# Reading a minibinder's interface with a DUF2190 protein

The target is a DUF2190 family protein from Vibrionaceae.

Target sequence: MRLLATNENLTLTAPSGGVQYGVPLKMGVVLVIPAMTVAEGQPFTGEVQGVFVGFPLKDGDTPNYAGEYAYFDSAASEFTLTKLTAPDDKPVGAFITEHETQALYVPGIL

Starting minibinder sequence: SSEQELEAAVNNYLKRRKKGKGKKNFTYNLKNLGFSEKEIEEIIKKVKSMSKKELQKFIQELKKILRKKQQ

Structure prediction before any mutation:
Amino acid sequence: MRLLATNENLTLTAPSGGVQYGVPLKMGVVLVIPAMTVAEGQPFTGEVQGVFVGFPLKDGDTPNYAGEYAYFDSAASEFTLTKLTAPDDKPVGAFITEHETQALYVPGIL
Amino acid sequence: SSEQELEAAVNNYLKRRKKGKGKKNFTYNLKNLGFSEKEIEEIIKKVKSMSKKELQKFIQELKKILRKKQQ
Repeated sequence: MRLLATNENLTLTAPSGGVQYGVPLKMGVVLVIPAMTVAEGQPFTGEVQGVFVGFPLKDGDTPNYAGEYAYFDSAASEFTLTKLTAPDDKPVGAFITEHETQALYVPGIL
Repeated sequence: SSEQELEAAVNNYLKRRKKGKGKKNFTYNLKNLGFSEKEIEEIIKKVKSMSKKELQKFIQELKKILRKKQQ
């Protein structure tokens, strides 16, 4: 077994409707944050793990950023503290504080 | 970068406002980038009536404003 690459991003094909820079989506079970805006069928760079700021949080949710589970509501295109039902029932990461910055930690698919 | 955060914030707001959501989160993100409450109200008002093409131009205008705030 050998490491082929370290991969915090993927080259993916934009699904129906295209992708927009910084607008998260699910591609299957993978949470993807586009690093560019492209039309449907075009290749794009998608971030699939990392620590993010400026993410779309559900209005009225108030995370403590203390390592709580984060869920992604794919129909609403927003992150939430609230556990959802299938297909969005598994957490996508955690709300954390990094260097005094409130952030979303996305470890990649589990 | 601050300009990338601005673009992402606008794009997320445009997607979420179609469902009557996202104003609070958008306001928070713009405040963190250094926009005043008055500037944010004007941005939301303008974005409300813009076409997709107009919004692309407006994002570039907002990036210029952000560059000046960082000088």

All structures and binding outcomes here are computational predictions, and none comes from an assay.

## Helix 2 beside target G54, F55 and P56

Problem: Is predicted binding tighter or looser after the binder substitution N29Q?

Solution: Much looser. In the starting design, our reference, N29 on helix 2 only grazes target G54 and F55. Glutamine keeps the amide but adds a methylene group. The variant has no reliable placement on the target, so the contacts cannot explain the cost.

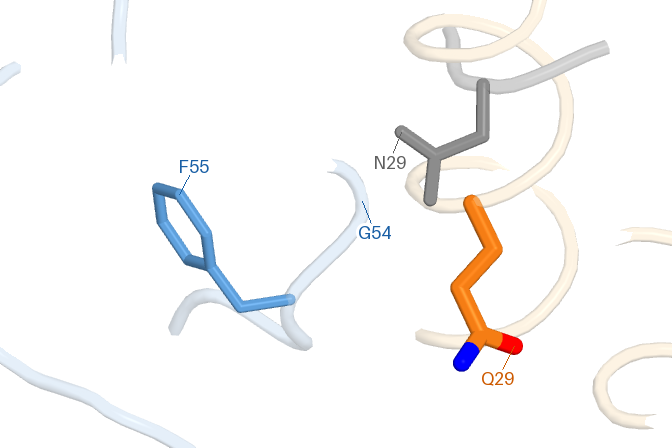
Binder N29Q beside target G54 and F55, with the old side chain gray, the new one orange and target residues blue. The close-ups each come from a single predicted structure, whose polar contacts are dashed; the discussion ignores those that don't recur across predictions.

Problem: So if I introduce N25Q and N29Q together, does predicted binding go down?

Solution: Yes, it drops sharply. Binder N25, a helical turn before N29, rests against target P56. With both amides lengthened, the bound arrangement is again uncertain. N29Q alone is already costly, so the effect of N25Q remains unknown.

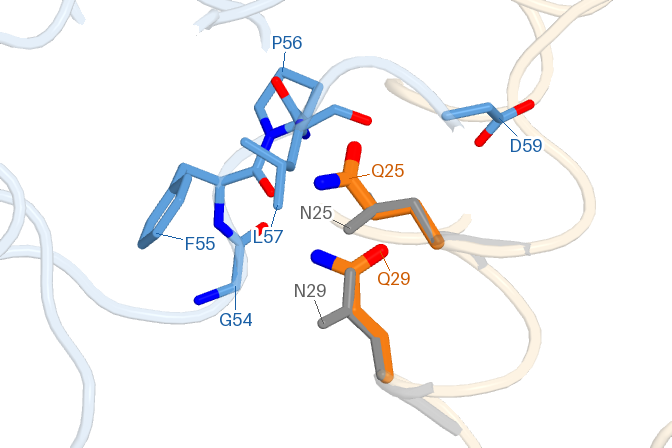
The N25Q and N29Q variant laid onto the reference pose, near target G54, F55, P56, L57 and D59.

Problem: Would you expect N29V to destabilise the binder–target complex?

Solution: Yes, the complex is likely destabilised, and greatly. Valine replaces the amide near target G54 and F55, and no dependable pose emerges. Its branched side chain cannot hydrogen bond, but that would not explain the glutamine result. The starting design remains the reference.

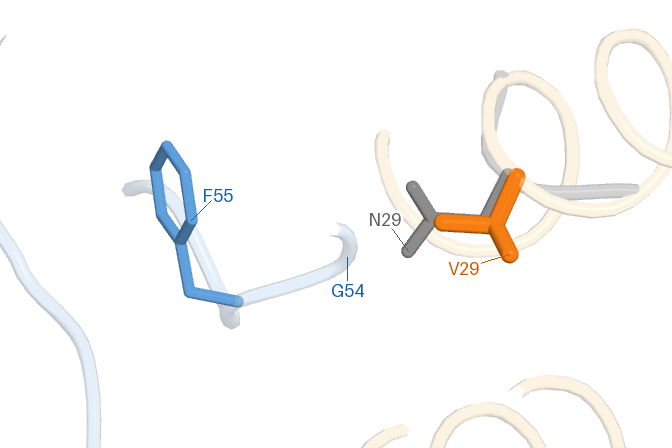
The N29V variant laid onto the reference pose, beside target G54 and F55.

## Helix 1 and the start of helix 2

Problem: Tighter or looser predicted binding after K15V and K24E?

Solution: Tighter. On helix 1, binder K15 touches target V23 and S77, while valine keeps only V23, a natural hydrophobic partner. On helix 2, binder K24 simply leans on target D59. Glutamate keeps that contact and adds hydrogen bonds from its backbone to target D59 and to the backbone of target G60, which may outweigh having like charges close together. Binder N29 also settles against target G54. The credit cannot be divided here, and both substitutions enter the reference.

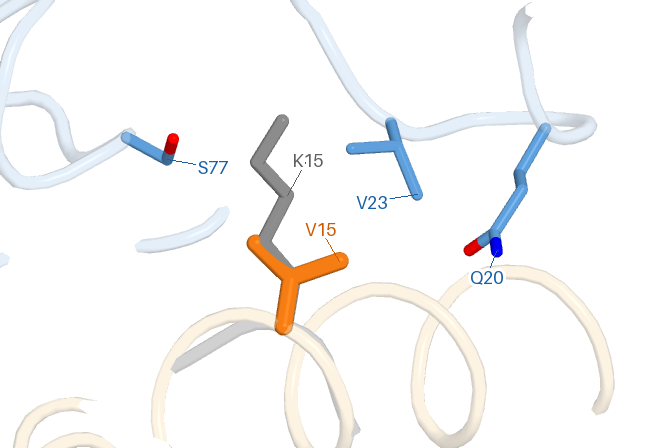
Binder K15V with target Q20, V23 and S77.

Problem: So if I introduce N12V, does modelled binding go down?

Solution: Yes, it drops steeply. Binder N12, on helix 1, sits against target V23 and P56 and hydrogen bonds to the backbone of target G22. Valine preserves the packing but loses the bond. Further away, binder G22, E24 and N25 lose hydrogen bonds to target D59 and G60, suggesting that the amide helps position the whole binder.

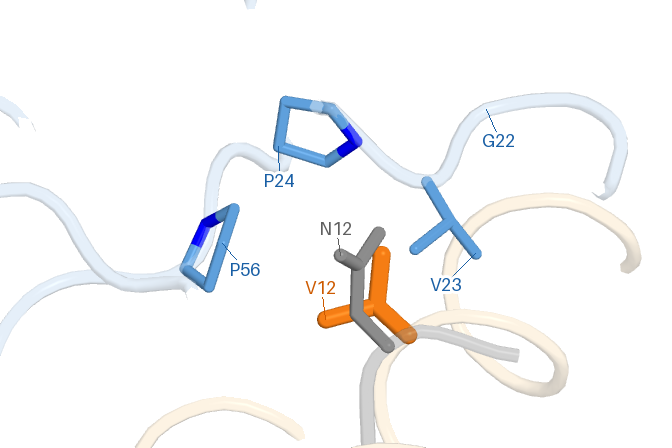
Binder N12V among target G22, V23, P24 and P56.

Problem: Would you expect E24Y to destabilise the complex?

Solution: Yes, it is likely much less stable. Binder E24 is hydrogen bonded to target D59 and G60, whereas the tyrosine variant cannot be placed with confidence. Removing the like charge is apparently not enough, and an aromatic ring may be a poor match for this loop.

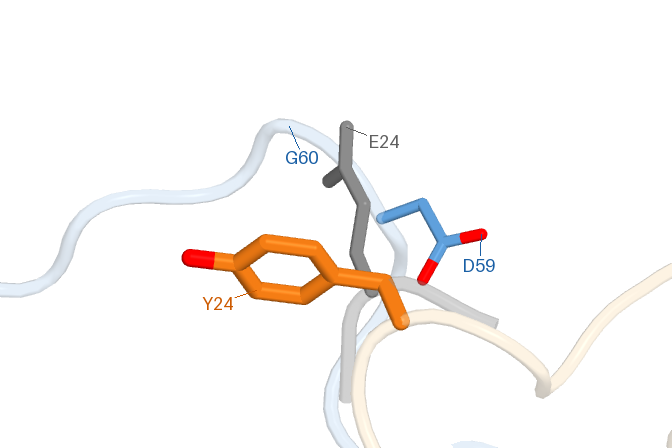
Binder E24Y next to target D59 and G60.

Problem: Is binding predicted to be tighter or looser after R16P?

Solution: Looser. From helix 1, binder R16 lies against target P56, hydrogen bonds to the backbone of target L57 and forms a salt bridge with target E78. Proline makes no lasting contact, and binder K21 also loses its salt bridge to target E78. Lacking a backbone NH, proline may disturb the helix too.

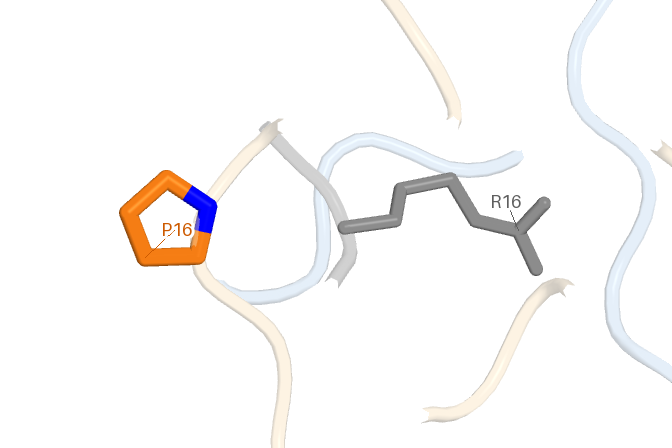
Binder R16P, with the old binder laid onto the new pose and no target residue near enough to draw.

## Along helix 2

Problem: So if I introduce N29Q into the reference that carries V15 and E24, does predicted binding go down?

Solution: No, it goes up. Binder N29 rests against target G54, while the longer glutamine hydrogen bonds to the backbones of target G54 and F55. Binder Y28 gives up a hydrogen bond to target Q102. The same substitution is very costly in the starting design, so K15V and K24E perhaps seat the helix where the extra reach is useful. Q29 joins the reference.

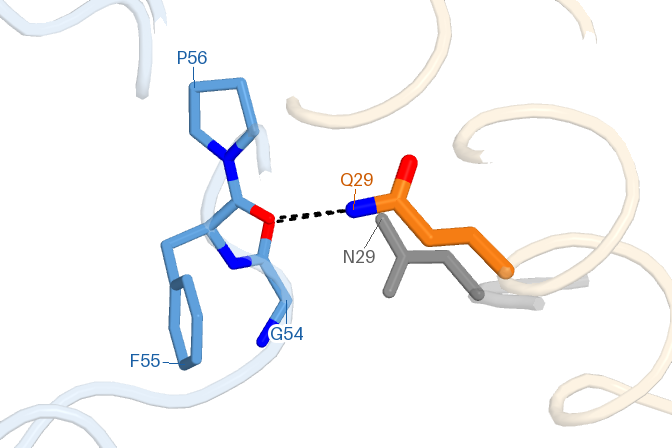
Binder N29Q with target G54, F55 and P56.

Problem: Would you expect E24N to destabilise the complex?

Solution: Yes, a large destabilisation is likely. Asparagine still touches target D59 but loses glutamate's hydrogen bonds to target D59 and G60. Binder G22 and N25 lose their backbone bonds to that aspartate, and N25 leaves target L57. The shorter, neutral side chain seems unable to support the surrounding network.

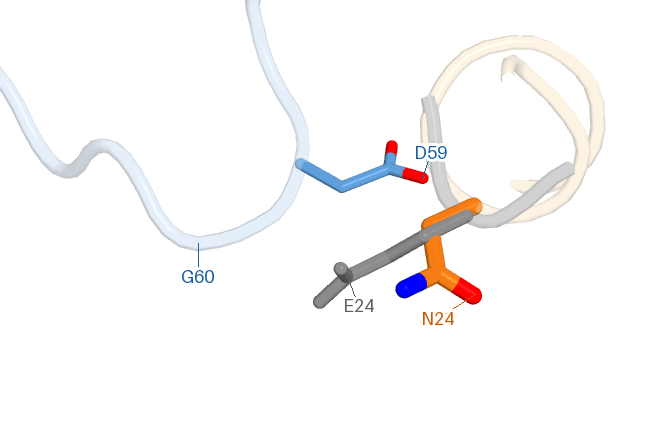
Binder N24 replacing E24 (E24N) beside target D59 and G60.

## Along helix 1

Problem: Tighter or looser computed binding after A8L?

Solution: Tighter. Binder A8 touches target Y21, and leucine extends that contact to target G22. Some contacts disappear: binder Q4 no longer packs against target Y21, binder N11 leaves target Q20, and binder Q29 loses its bond to target G54. Burying more hydrophobic surface plausibly repays these losses. L8 is carried forward.

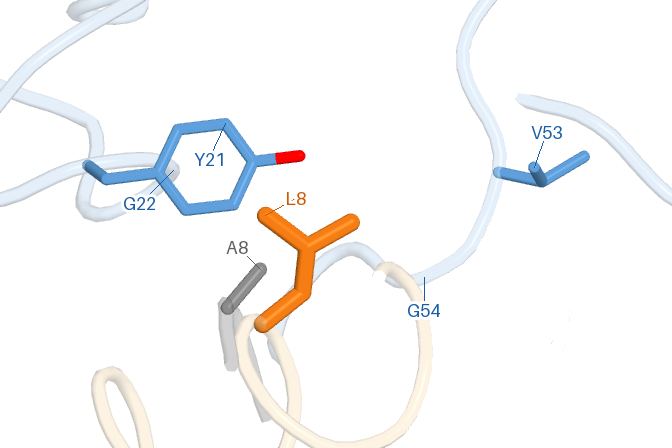
Binder A8L among target Y21, G22, V53 and G54.

Problem: So if I introduce K19F, is binding expected to go down?

Solution: Yes, it drops a long way. Late in helix 1, binder K19 lies along target A75 and A76, hydrogen bonding to the A75 backbone and to target S77. Phenylalanine merely brushes A75. Binder R16 and K21 also lose their packing with target S77 and A76, respectively. This site appears to suit a flexible hydrogen bond donor better than a rigid ring.

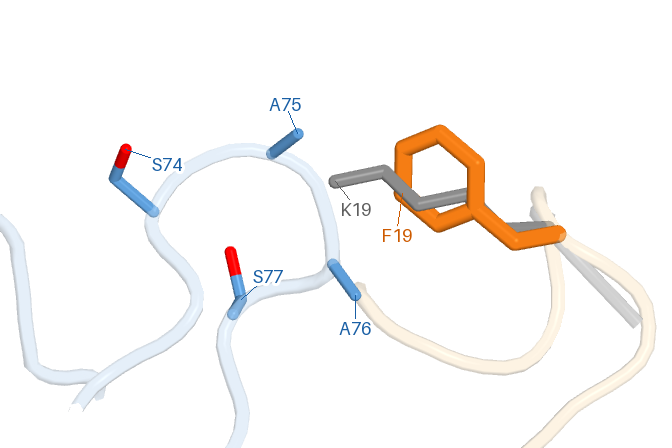
Binder K19F beside target S74, A75, A76 and S77.

## Helix 2 near target Q102 and D59

Problem: Would you expect Y28G to destabilise the complex?

Solution: No, stability likely stays about the same. In this reference, binder Y28 only skims target Q102, and glycine makes no persistent contact. The ring probably contributes little to the interface by now. The reference keeps Y28.

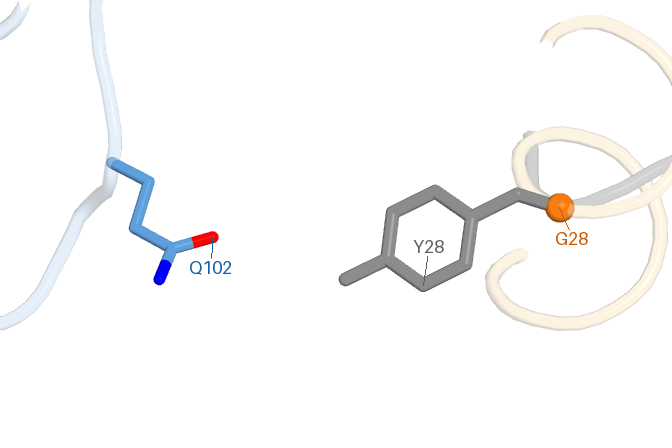
Binder Y28G near target Q102.

Problem: Tighter or looser predicted binding after E24K?

Solution: Much looser. Restoring lysine puts a positive charge by the negative target D59, yet it only touches that residue, forming no salt bridge. Glutamate's hydrogen bonds to target D59 and G60 vanish. This reversal isolates the value of E24 in the present reference, and suggests that hydrogen bond geometry matters more here than charge pairing.

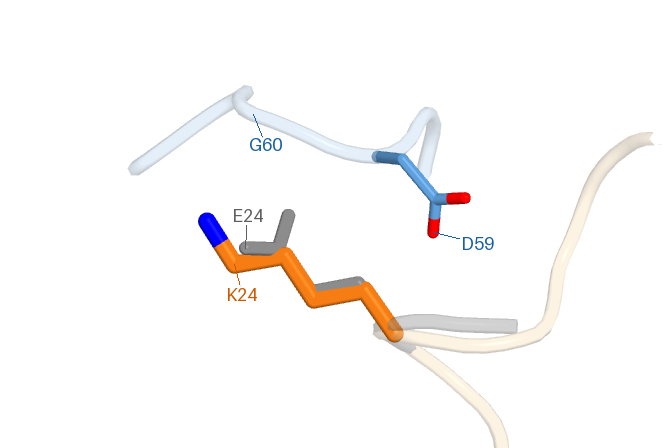
Binder E24K with target D59 and G60.

## Around target Y21

Problem: So if I introduce L8K, does modelled binding go down?

Solution: Yes, it falls heavily. Like leucine, lysine contacts target Y21 and G22, but it may pay a price for bringing a charge against a largely nonpolar patch. The visible losses lie far away, where binder K19 leaves target A75 and binder K21 leaves target A76. The local contacts alone do not explain the result.

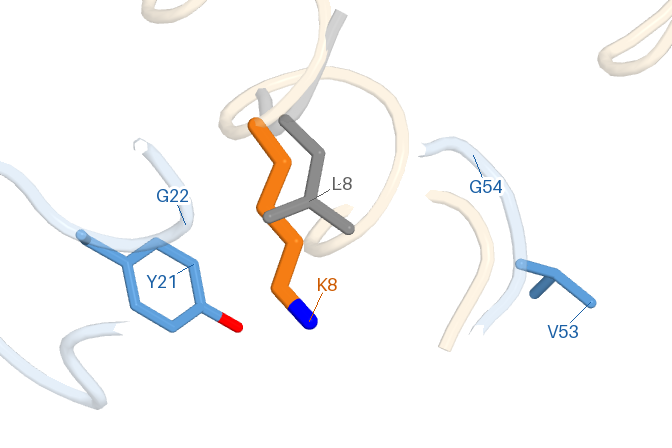
Binder L8K among target Y21, G22, V53 and G54.

Problem: Would you expect Q4E to destabilise the complex?

Solution: No, its stability is likely about unchanged. Binder Q4, early in helix 1, has only a glancing contact with target Y21. Glutamate brushes target R2 as well but forms no salt bridge, so this position seems peripheral. Q4 stays in the reference.

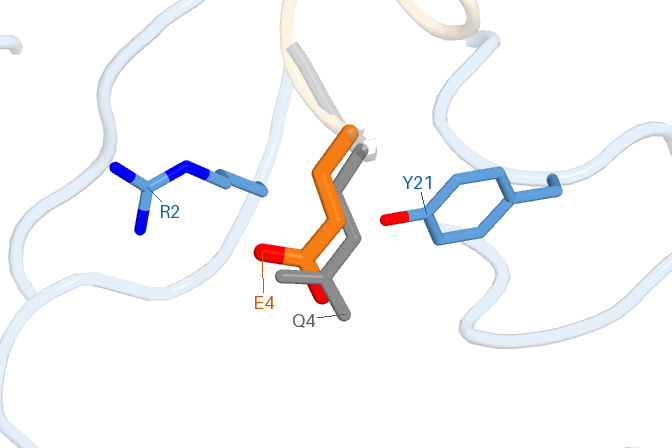
Binder Q4E near target R2 and Y21.

## Both helices against the target's loops

Problem: Tighter or looser predicted binding after R16L and K19L?

Solution: Far looser. Binder R16 supplies the salt bridge to target E78 and a hydrogen bond to target L57, while binder K19 bonds to target A75 and S77. Leucine side chains can do none of this, and the variant finds no convincing pose. Lost polar contacts are a plausible cause, though the share of each substitution is unknown.

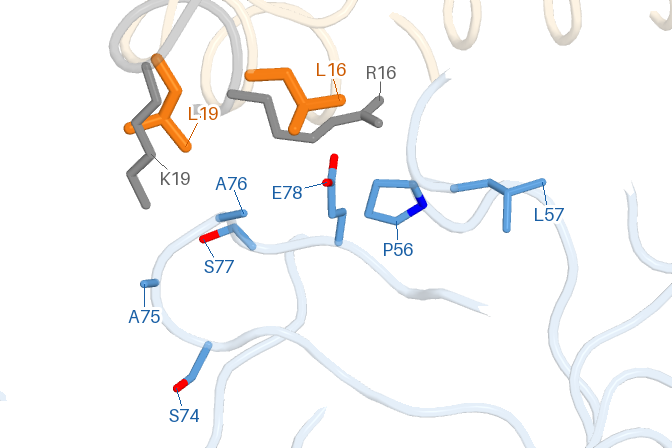
Binder R16L and K19L with target P56, L57 and S74 through E78.

Problem: So if I introduce E24H, does computed binding go down?

Solution: Yes, it drops markedly. The histidine variant has no trustworthy placement, so its contacts cannot be read. Like tyrosine, asparagine and lysine, histidine may be unable to reproduce glutamate's fit against target D59 and G60.

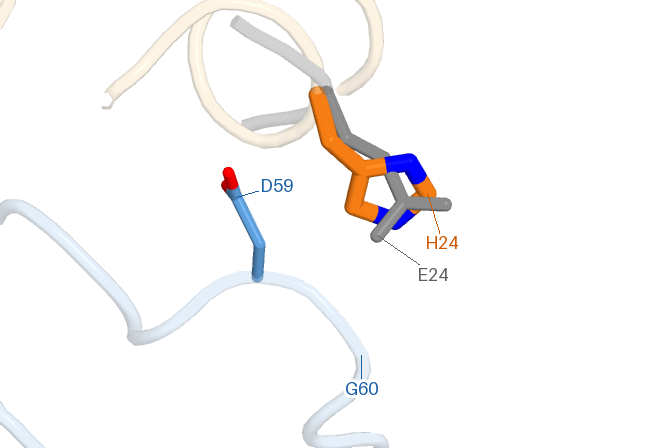
Binder E24H beside target D59 and G60.

Problem: Would you expect V15I and N25L to destabilise the complex?

Solution: Yes, it is likely destabilised severely. Binder V15 touches target V23, while binder N25 lies against target L57, hydrogen bonds to its backbone and uses its own backbone to bond to target D59. The variant's pose is uncertain. Leucine removes a bonding amide and isoleucine adds bulk, so either or both could be responsible.

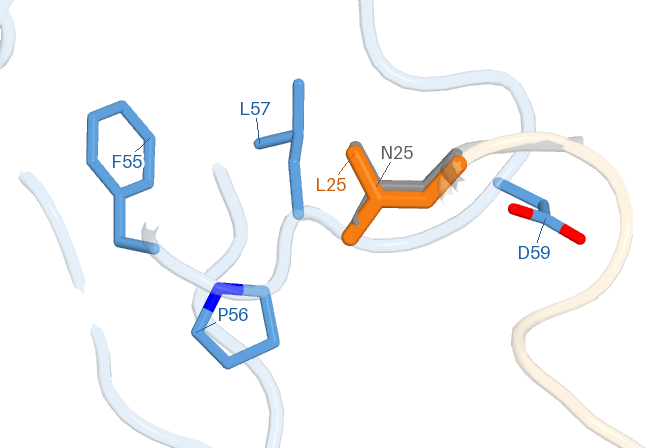
Binder N25L, with the variant laid onto the reference pose, near target F55, P56, L57 and D59.

## The whole interface

The best design carries A8L, K15V, K24E and N29Q, and is predicted to bind far better than the start.

Final sequence: SSEQELELAVNNYLVRRKKGKGKENFTYQLKNLGFSEKEIEEIIKKVKSMSKKELQKFIQELKKILRKKQQ

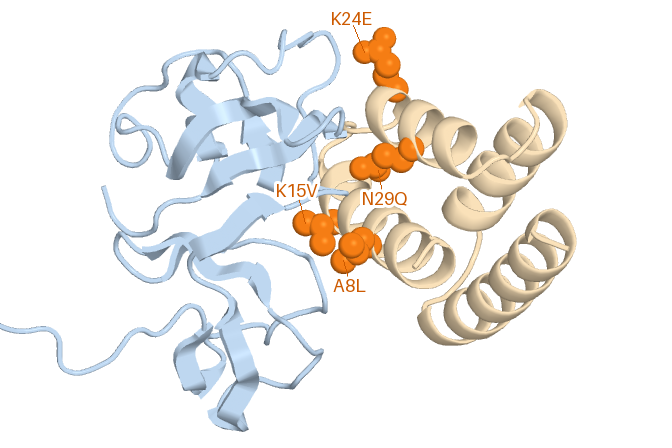
The whole final complex, with the target pale blue, the binder pale orange and side chains that differ from the start as orange spheres.

On helix 1, the predictions favor leucine at binder position 8, against target Y21 and G22, and asparagine at 12, bonded to the target G22 backbone. They also favor long, positively charged donors at 16 and 19: arginine for target L57 and E78, and lysine for target A75 and S77. Binder V15 fits against target V23, although its contribution is never isolated.

On helix 2, they favor glutamate at binder position 24, within a hydrogen bond network that ties binder residues 22 to 25 to target L57, D59 and G60. Binder N25 belongs to that network but is never changed alone. Glutamine at 29 reaches the target F55 backbone, with a benefit seen only once V15 and E24 are present. Binder positions 4 and 28 tolerate the substitutions tried.

The predictions argue against lysine at binder position 8, proline at 16, and hydrophobic replacements for the side chains that hydrogen bond to the target's backbone. They also argue against choosing by charge alone: beside target D59, glutamate is favored over every alternative tried.